# Side-chain changes in a minibinder against an IS110-like transposase domain

A phenylalanine lies on a β-strand of the target, part of a largely hydrophobic surface with acidic residues at its edges. The target is the transposase IS110-like N-terminal domain-containing protein from Paenibacillus, and its designed partner is a 72-residue minibinder.

Target sequence: MNSVIGLDISKEESHGQAFLERGKPYRGTFHFEHTREGLAKLLQVVQDVEHASCQRPMLILEATGHYQSSVVQFLEEHHYLYIVINPLISNRLRKTNLRKVKTDAADLSSG

Starting binder sequence: QPSAAEEFARFWSENSSPEVRDAITRKFLEKMKKLGKPPTISAAGLMALMKEGVEGGPEAVDLSRYEFEVEQ

Modelled complex:
Amino acid sequence: MNSVIGLDISKEESHGQAFLERGKPYRGTFHFEHTREGLAKLLQVVQDVEHASCQRPMLILEATGHYQSSVVQFLEEHHYLYIVINPLISNRLRKTNLRKVKTDAADLSSG
Amino acid sequence: QPSAAEEFARFWSENSSPEVRDAITRKFLEKMKKLGKPPTISAAGLMALMKEGVEGGPEAVDLSRYEFEVEQ
Repeated sequence: MNSVIGLDISKEESHGQAFLERGKPYRGTFHFEHTREGLAKLLQVVQDVEHASCQRPMLILEATGHYQSSVVQFLEEHHYLYIVINPLISNRLRKTNLRKVKTDAADLSSG
Repeated sequence: QPSAAEEFARFWSENSSPEVRDAITRKFLEKMKKLGKPPTISAAGLMALMKEGVEGGPEAVDLSRYEFEVEQ
């Protein structure tokens, strides 16, 4: 299985959805606050996914600013792999065009 | 209400092999350990990395060609 968890990081809480394989959602969406108790809930979900898939899930975190800090620290402490994406950076760090500066029409480039 | 993270996770689950997934995540982990802070990538950059891995296999994944923002 190719298990993965997507997390939408907000200021004080996050929402998530797990997938075990083939883009099929595993159970429903879940929610946790960025507190000790909320992170313990996240751990239970991650461990449930790990047991169901027989492999450690990867996590994809979408965040703006620095709201992911406590979640990231928690994942590192438990040795889970994760990638952080920030939707605001896409306008400043584009690598699909030499000079995206003028037009998003260049989004037609592969990339 | 799918978020961008949920859409990427679903796409990842559909399209990447375990080997490609592990290569990308391992290289991100190595970069994080070296920098001492988690690196952040654009959605377009992550998609490009995934496409490289799908088309060229795990060894084609090359983080050096992408810019990352690291919190100071």

Every structure and every effect on binding described here is computed by a model that predicts and assesses the interface, and none is measured. Each design is made from the parent sequence, meaning the best one so far, and compared with it.

## E67D

Binder Glu67, in a loop, rests against target Leu93 and forms a salt bridge with Lys95. What happens when it shortens to aspartate?

The change is predicted to be tolerated, and the parent sequence stays. Asp67 gives up those contacts and touches target Asn97, which suggests that the salt bridge contributes little.

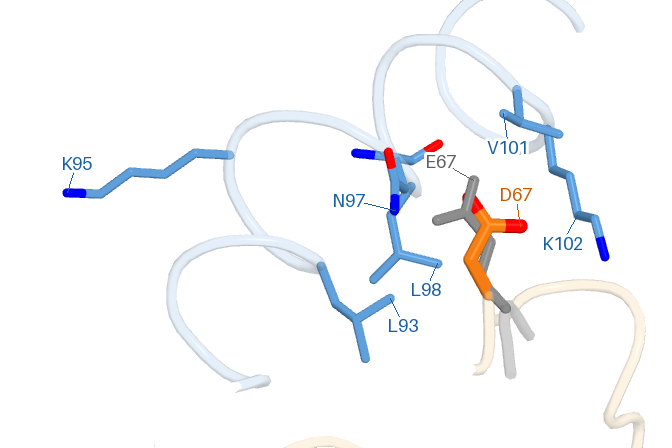
E67D, with the old side chain in gray, the new one in orange, and target residues including Leu93, Lys95 and Asn97 in blue. Throughout, dashed lines are the polar contacts of just the one model drawn; only those that persist from model to model count as bonds in the text.

## M32K

Met32, on the binder's second helix, lies against target Tyr82. How does a lysine fare here?

This design is more likely to bind, by the model, and M32K is carried forward. Lys32 forms a salt bridge with target Glu76. Lysine has a reach similar to methionine's, and pairing its charged tip with the nearby acid probably explains the gain.

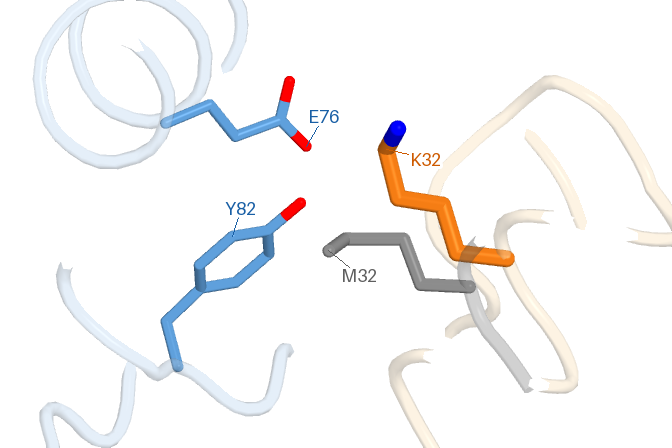
M32K beside target Glu76 and Tyr82.

## S16L

Ser16, in the loop after the binder's first helix, hydrogen-bonds through its backbone to target Asn2. What does leucine do in its place?

S16L is predicted to be strongly advantageous and joins the parent sequence. Leu16 has no lasting contact with the target, while binder Ser13 regains a hydrogen bond to the backbone of target Arg22 and a few other contacts disappear. The contacts do not explain so large a gain, though an effect on the loop's shape is possible.

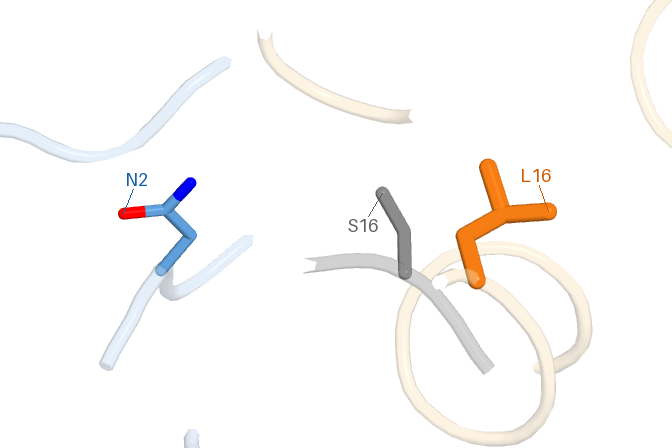
S16L near target Asn2.

## R21A

Binder Arg21, on the second helix, leans on target Asn2. Does cutting it back to alanine matter?

By the model, binding is about as likely as before, so the change is not kept. Ala21 only grazes Asn2, and the backbone of binder Leu16 picks up a hydrogen bond to that residue. The long side chain appears dispensable.

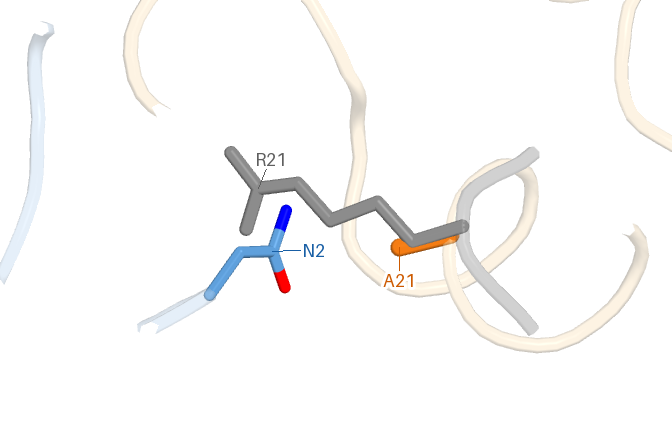
R21A near target Asn2.

## F28Y and A44E

Phe28, on the binder's second helix, sits against target Ile83, and Ala44, on the third, just brushes target Asn91. What follows when they become tyrosine and glutamate?

The pair is predicted to be tolerated, leaving the parent sequence in place. Tyr28 keeps Ile83, adds target Tyr82 and hydrogen-bonds to the backbone of Val84, while Glu44 meets target Ser90. The new bond may only repay the cost of taking a hydroxyl out of water.

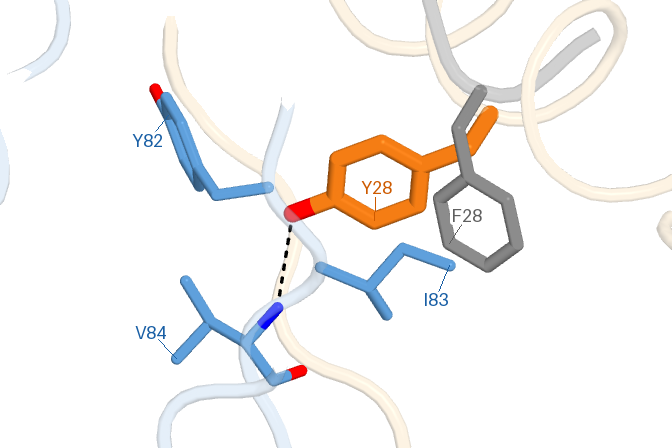
F28Y with target Tyr82, Ile83 and Val84.

## T40I and R65E

In the binder's loops, Thr40 touches target Val84, Ile85, Asn86 and Ile89, whereas Arg65 has no stable partner. How do isoleucine at 40 and glutamate at 65 compare?

The model finds this design about equally likely to bind, and neither change is kept. The binder shifts on the target, with Ile40 against target Ala63, Ile85 and Asn86, and Glu65 unengaged. Binder Glu7 gains a salt bridge with target Arg94, but losses elsewhere may offset it.

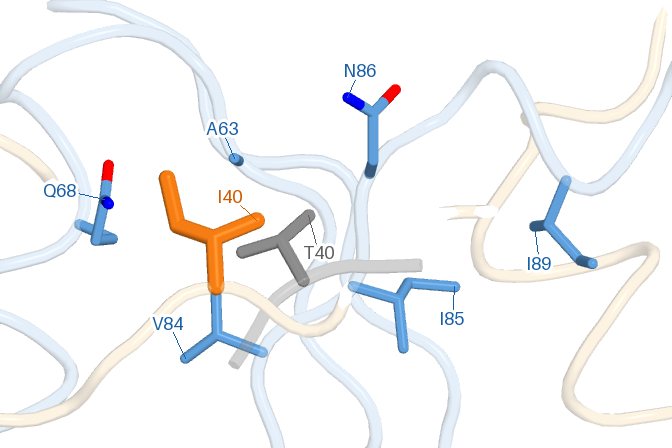
T40I among target residues including Ala63, Ile85 and Asn86.

## R65K and E71L

Near the binder's C-terminus, Arg65 makes no persistent contact and Glu71 scarcely reaches target Gln68. What comes of lysine and leucine, respectively?

Together they are predicted to be neutral and are set aside. Lys65 stays free, and Leu71 settles against target Gln68 and Val72 as the binder repositions. Binder Thr40, Ser42 and Glu69 all lose target Ile89, so one patch seems to be traded for another.

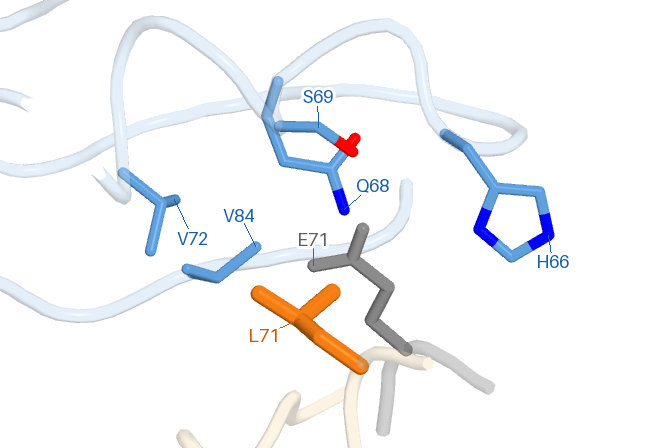
E71L with target residues including Gln68, Ser69 and Val72.

## S3R

Binder Ser3, just before the first helix, touches target Asp8. Does a positively charged arginine make a difference?

Predicted binding hardly moves, and serine stays. Arg3 contacts Asp8 without forming a salt bridge, although the backbones of binder Ala4 and Glu6 now hydrogen-bond to that acid. A residue so near the chain's end may be too mobile to hold a charge pair.

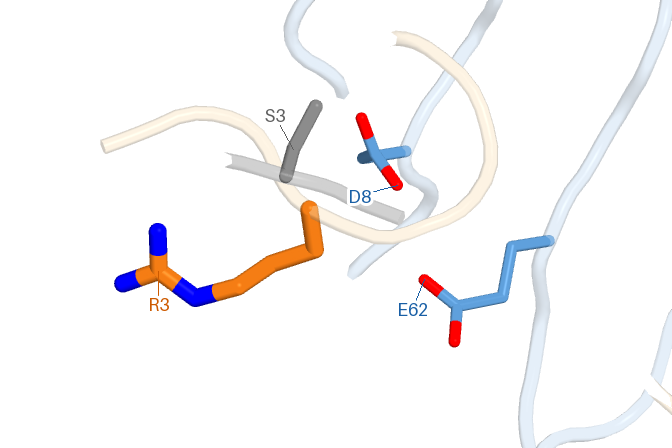
S3R near target Asp8 and Glu62.

## A5L and F8R

On the binder's first helix, Ala5 lies against target Gly6 and Leu7, and Phe8 against target Ile60 and Ile85. What is the effect of leucine at 5 with arginine at 8?

The combination is predicted to be damaging and is dropped. Leu5 extends to target Asp8, and Arg8 forms a salt bridge with target Glu62 but leaves Ile60. Binder Ala9 also loses target Val4. Leucine may crowd the helix, or the charge may suit the hydrophobic surroundings poorly, and this design cannot separate the two.

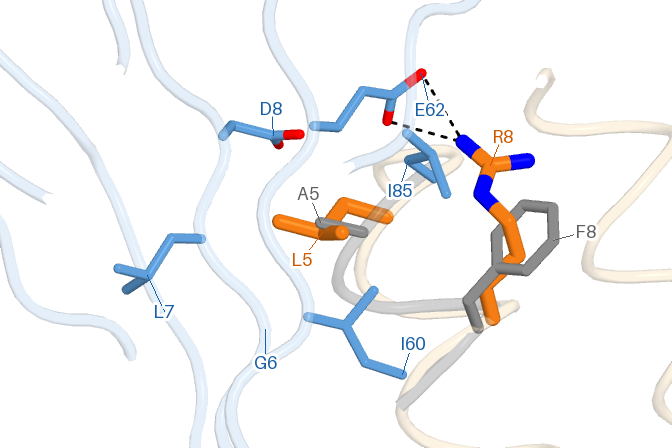
A5L and F8R with target Gly6, Leu7, Asp8, Ile60, Glu62 and Ile85.

## S3K

What if binder Ser3, next to target Asp8, becomes lysine?

Lysine is predicted to be tolerated, with no gain to carry forward. Like arginine, it touches Asp8 without a salt bridge, and the same backbone hydrogen bonds appear. Simply placing opposite charges close together seems insufficient.

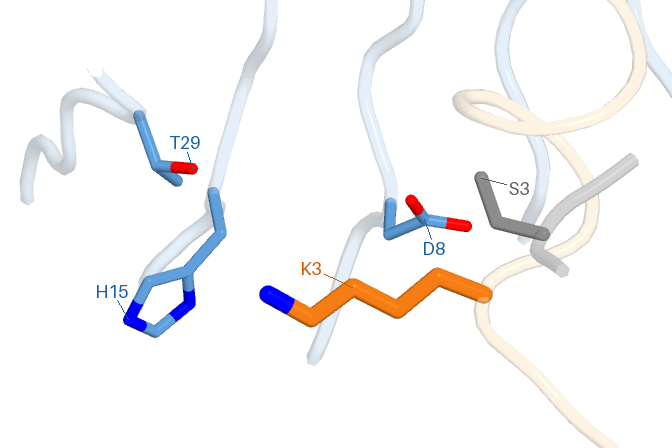
S3K with target Asp8, His15 and Thr29.

## A9I and L29F

Ala9, on the binder's first helix, faces target Val4 and Phe19, and Leu29, on the second, meets target Leu81. How does the interface respond to the larger isoleucine and phenylalanine?

The design is far less likely to bind, by the model, and is discarded. Ile9 adds target Ile60, but Phe29 holds no steady contact, and binder Ser3 and Ala5 lose their contacts along target Gly6 to Asp8. Bulk at position 9 may lift the start of the helix, though either change could contribute.

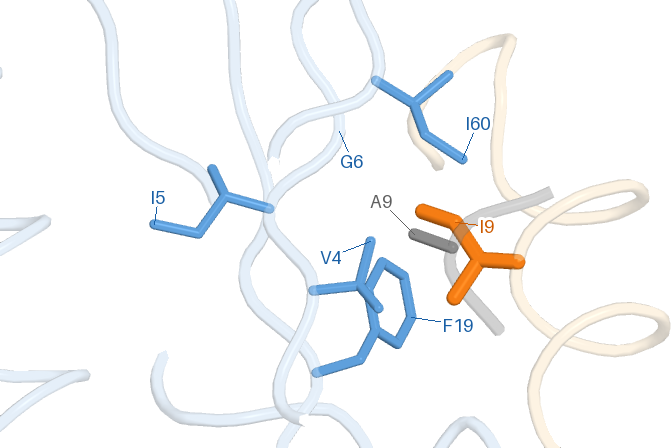
A9I facing target Val4, Ile5, Gly6, Phe19 and Ile60.

## A9M

Binder Ala9, against target Val4 and Phe19, now changes alone. What does a flexible methionine do?

A9M is predicted to be severely damaging, so alanine remains. Met9 also reaches target Ile5, Gly6 and Ile60, yet binder Ser3 and Ala5 lose the same contacts as in the isoleucine design. The repeated pattern suggests that position 9 must be small for the helix to lie close to the strands.

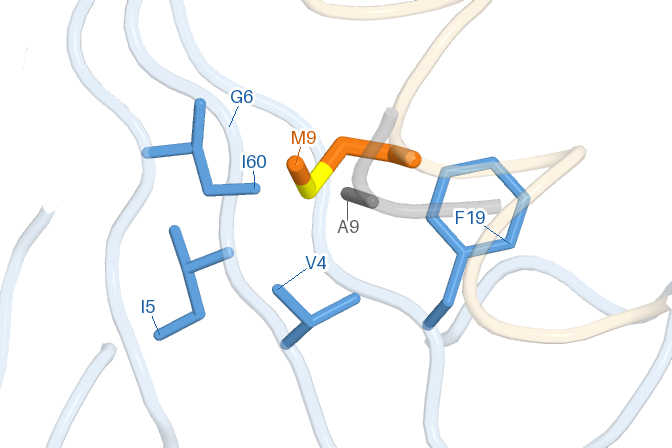
A9M facing target Val4, Ile5, Gly6, Phe19 and Ile60.

## F28D

The ring of binder Phe28 covers target Ile83. How does aspartate serve there?

By the model, binding becomes less likely, and the parent sequence keeps its phenylalanine. Asp28 still touches Ile83, but binder Thr25 loses target Met58. Since the design with tyrosine is tolerated, the likely problem is replacing a broad ring with a short, charged group beside a hydrophobic residue.

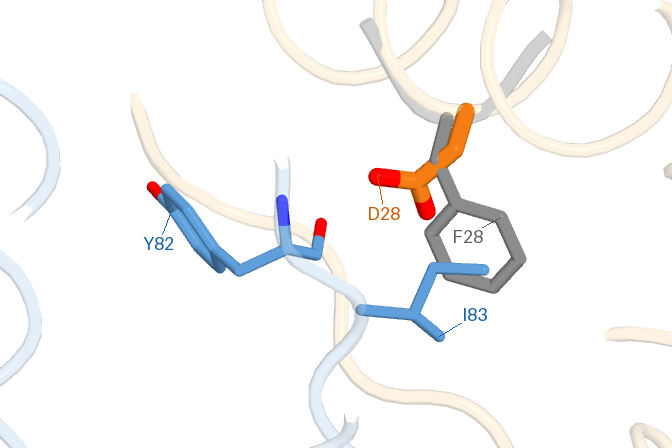
F28D beside target Tyr82 and Ile83.

## S3N and A44L

Binder Ser3 contacts target Asp8, and binder Ala44 lies at the fringe of target Asn91. What results from asparagine at 3 and leucine at 44?

The prediction is essentially unchanged, and so is the parent sequence. Asn3 skims target Glu62, and Leu44 makes only glancing contact with target Asn91, Ala105 and Ala106. Both positions appear peripheral.

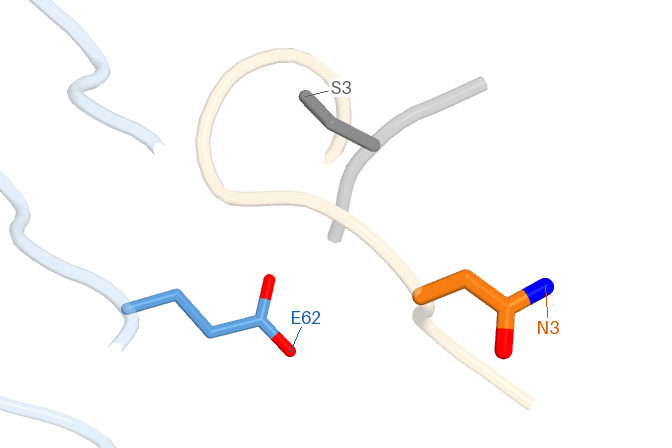
S3N near target Glu62, with the old binder laid onto the new pose.

## E69Q

Glu69, in the binder's C-terminal loop, rests on target Ile89. Does its charge matter when glutamine takes its place?

The swap is predicted to be tolerated but is not adopted. Gln69 keeps the Ile89 contact, which presumably depends on the shape the two side chains share.

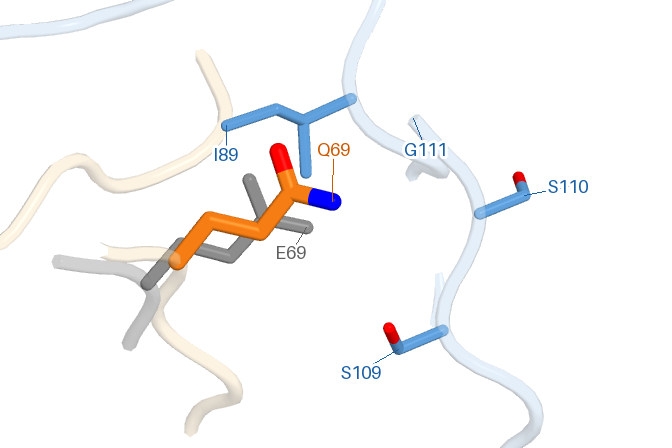
E69Q with target Ile89, Ser109, Ser110 and Gly111.

## W12V and R65D

Trp12, on the binder's first helix, spans target Val4, Met58, Ile60 and Ile83, while binder Arg65 has no regular partner. How do valine at 12 and aspartate at 65 fare?

The model rates this design less likely to bind, and both changes are dropped. Val12 keeps Val4 and gains a backbone hydrogen bond to target Asn2, but leaves the rest of the patch. Asp65 gains a salt bridge with target Lys95 and a backbone hydrogen bond with Arg94. Losing the large ring is the likelier cause, as other designs altered at 65 are tolerated, but W12V is not tested alone.

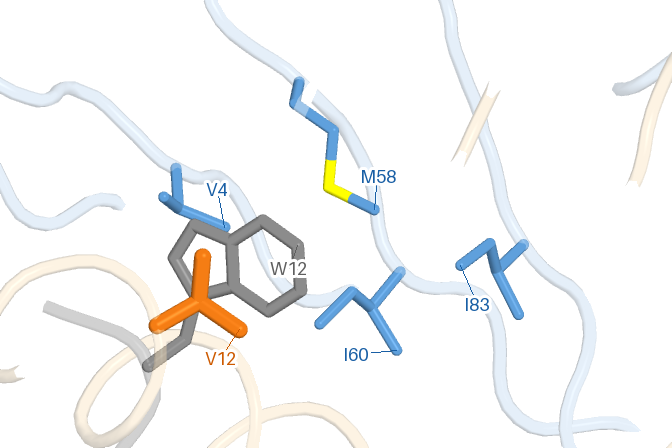
W12V over target Val4, Met58, Ile60 and Ile83.

## F8A and T40V

Binder Phe8 contacts target Ile60 and Ile85, and binder Thr40 lies along target Val84, Ile85, Asn86 and Ile89. What happens with alanine at 8 and valine at 40?

The pair is predicted to be advantageous, and this design becomes the parent sequence. Ala8 keeps Ile60, which binder Ala5 and Leu46 now also reach, and Val40 retains threonine's partners. Removing the ring may let its neighbors settle closer, and valine offers threonine's shape without a hydroxyl in a mostly nonpolar spot. Neither change can be credited alone.

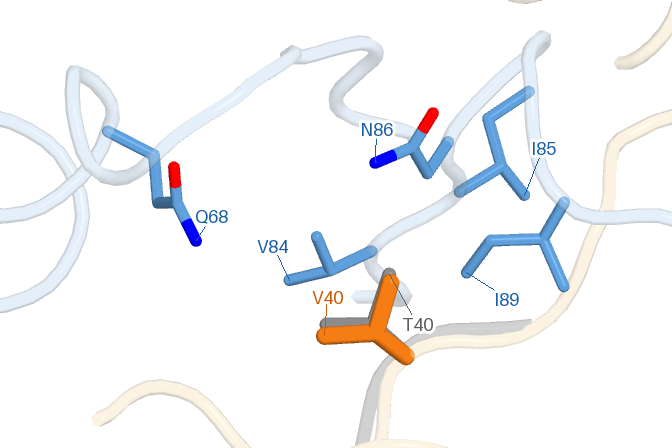
T40V with target Gln68, Val84, Ile85, Asn86 and Ile89.

## P38W

Pro38, in the loop after the binder's second helix, sits against target Tyr82. What does tryptophan bring?

P38W is predicted to be damaging, so proline stays. Trp38 touches Tyr82 without adding partners, and binder Glu71 loses a hydrogen bond to target Ser69. Proline's rigidity may help to shape this loop, though the contacts alone do not establish that.

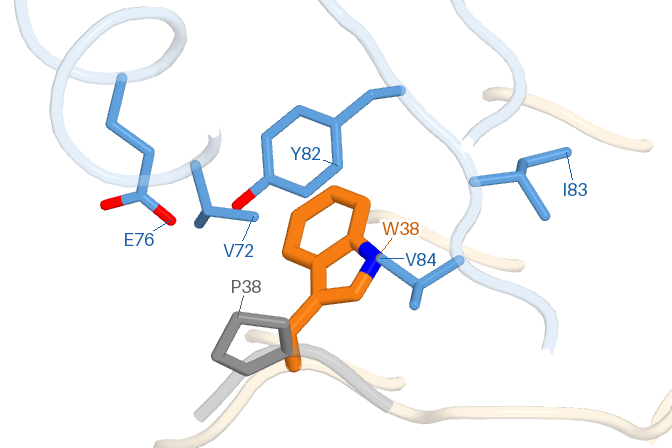
P38W among target residues including Val72, Glu76 and Tyr82.

## What the target wants from a binder

The best design overall carries F8A, S16L, M32K and T40V, and by the model it is far more likely to bind than the starting design.

Final binder sequence: QPSAAEEAARFWSENLSPEVRDAITRKFLEKKKKLGKPPVISAAGLMALMKEGVEGGPEAVDLSRYEFEVEQ

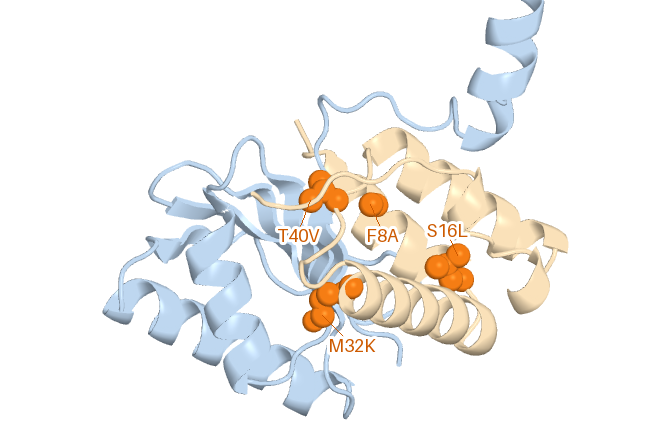
The whole final complex, with the target in pale blue, the binder in pale orange, and side chains that differ from the start as orange spheres.

The predictions favor a first helix that lies close to the target's strands. The clearest need is a small residue at binder position 9, facing target Val4 and Phe19. Paired changes also point, less firmly, to alanine at 5 and 8 and to a large aromatic at 12, over target Val4 and Met58.

On the second helix, they favor an aromatic ring at 28 against target Ile83 and a lysine at 32 paired with target Glu76. In the loops, they favor leucine at 16, for reasons the contacts leave open, and proline at 38. Valine at 40 is favored together with Ala8, and sits beside the backbone hydrogen bonds from binder Ile41 to target Val84 and Asn86.

Binder positions 3, 21, 44, 67, 69 and 71 appear indifferent to the changes tried, and 65 probably is too. The predictions argue against bulk at 9, an acid at 28, tryptophan at 38 and probably a small residue at 12. Added contacts or salt bridges are not expected to rescue a design that disturbs the close hydrophobic fit.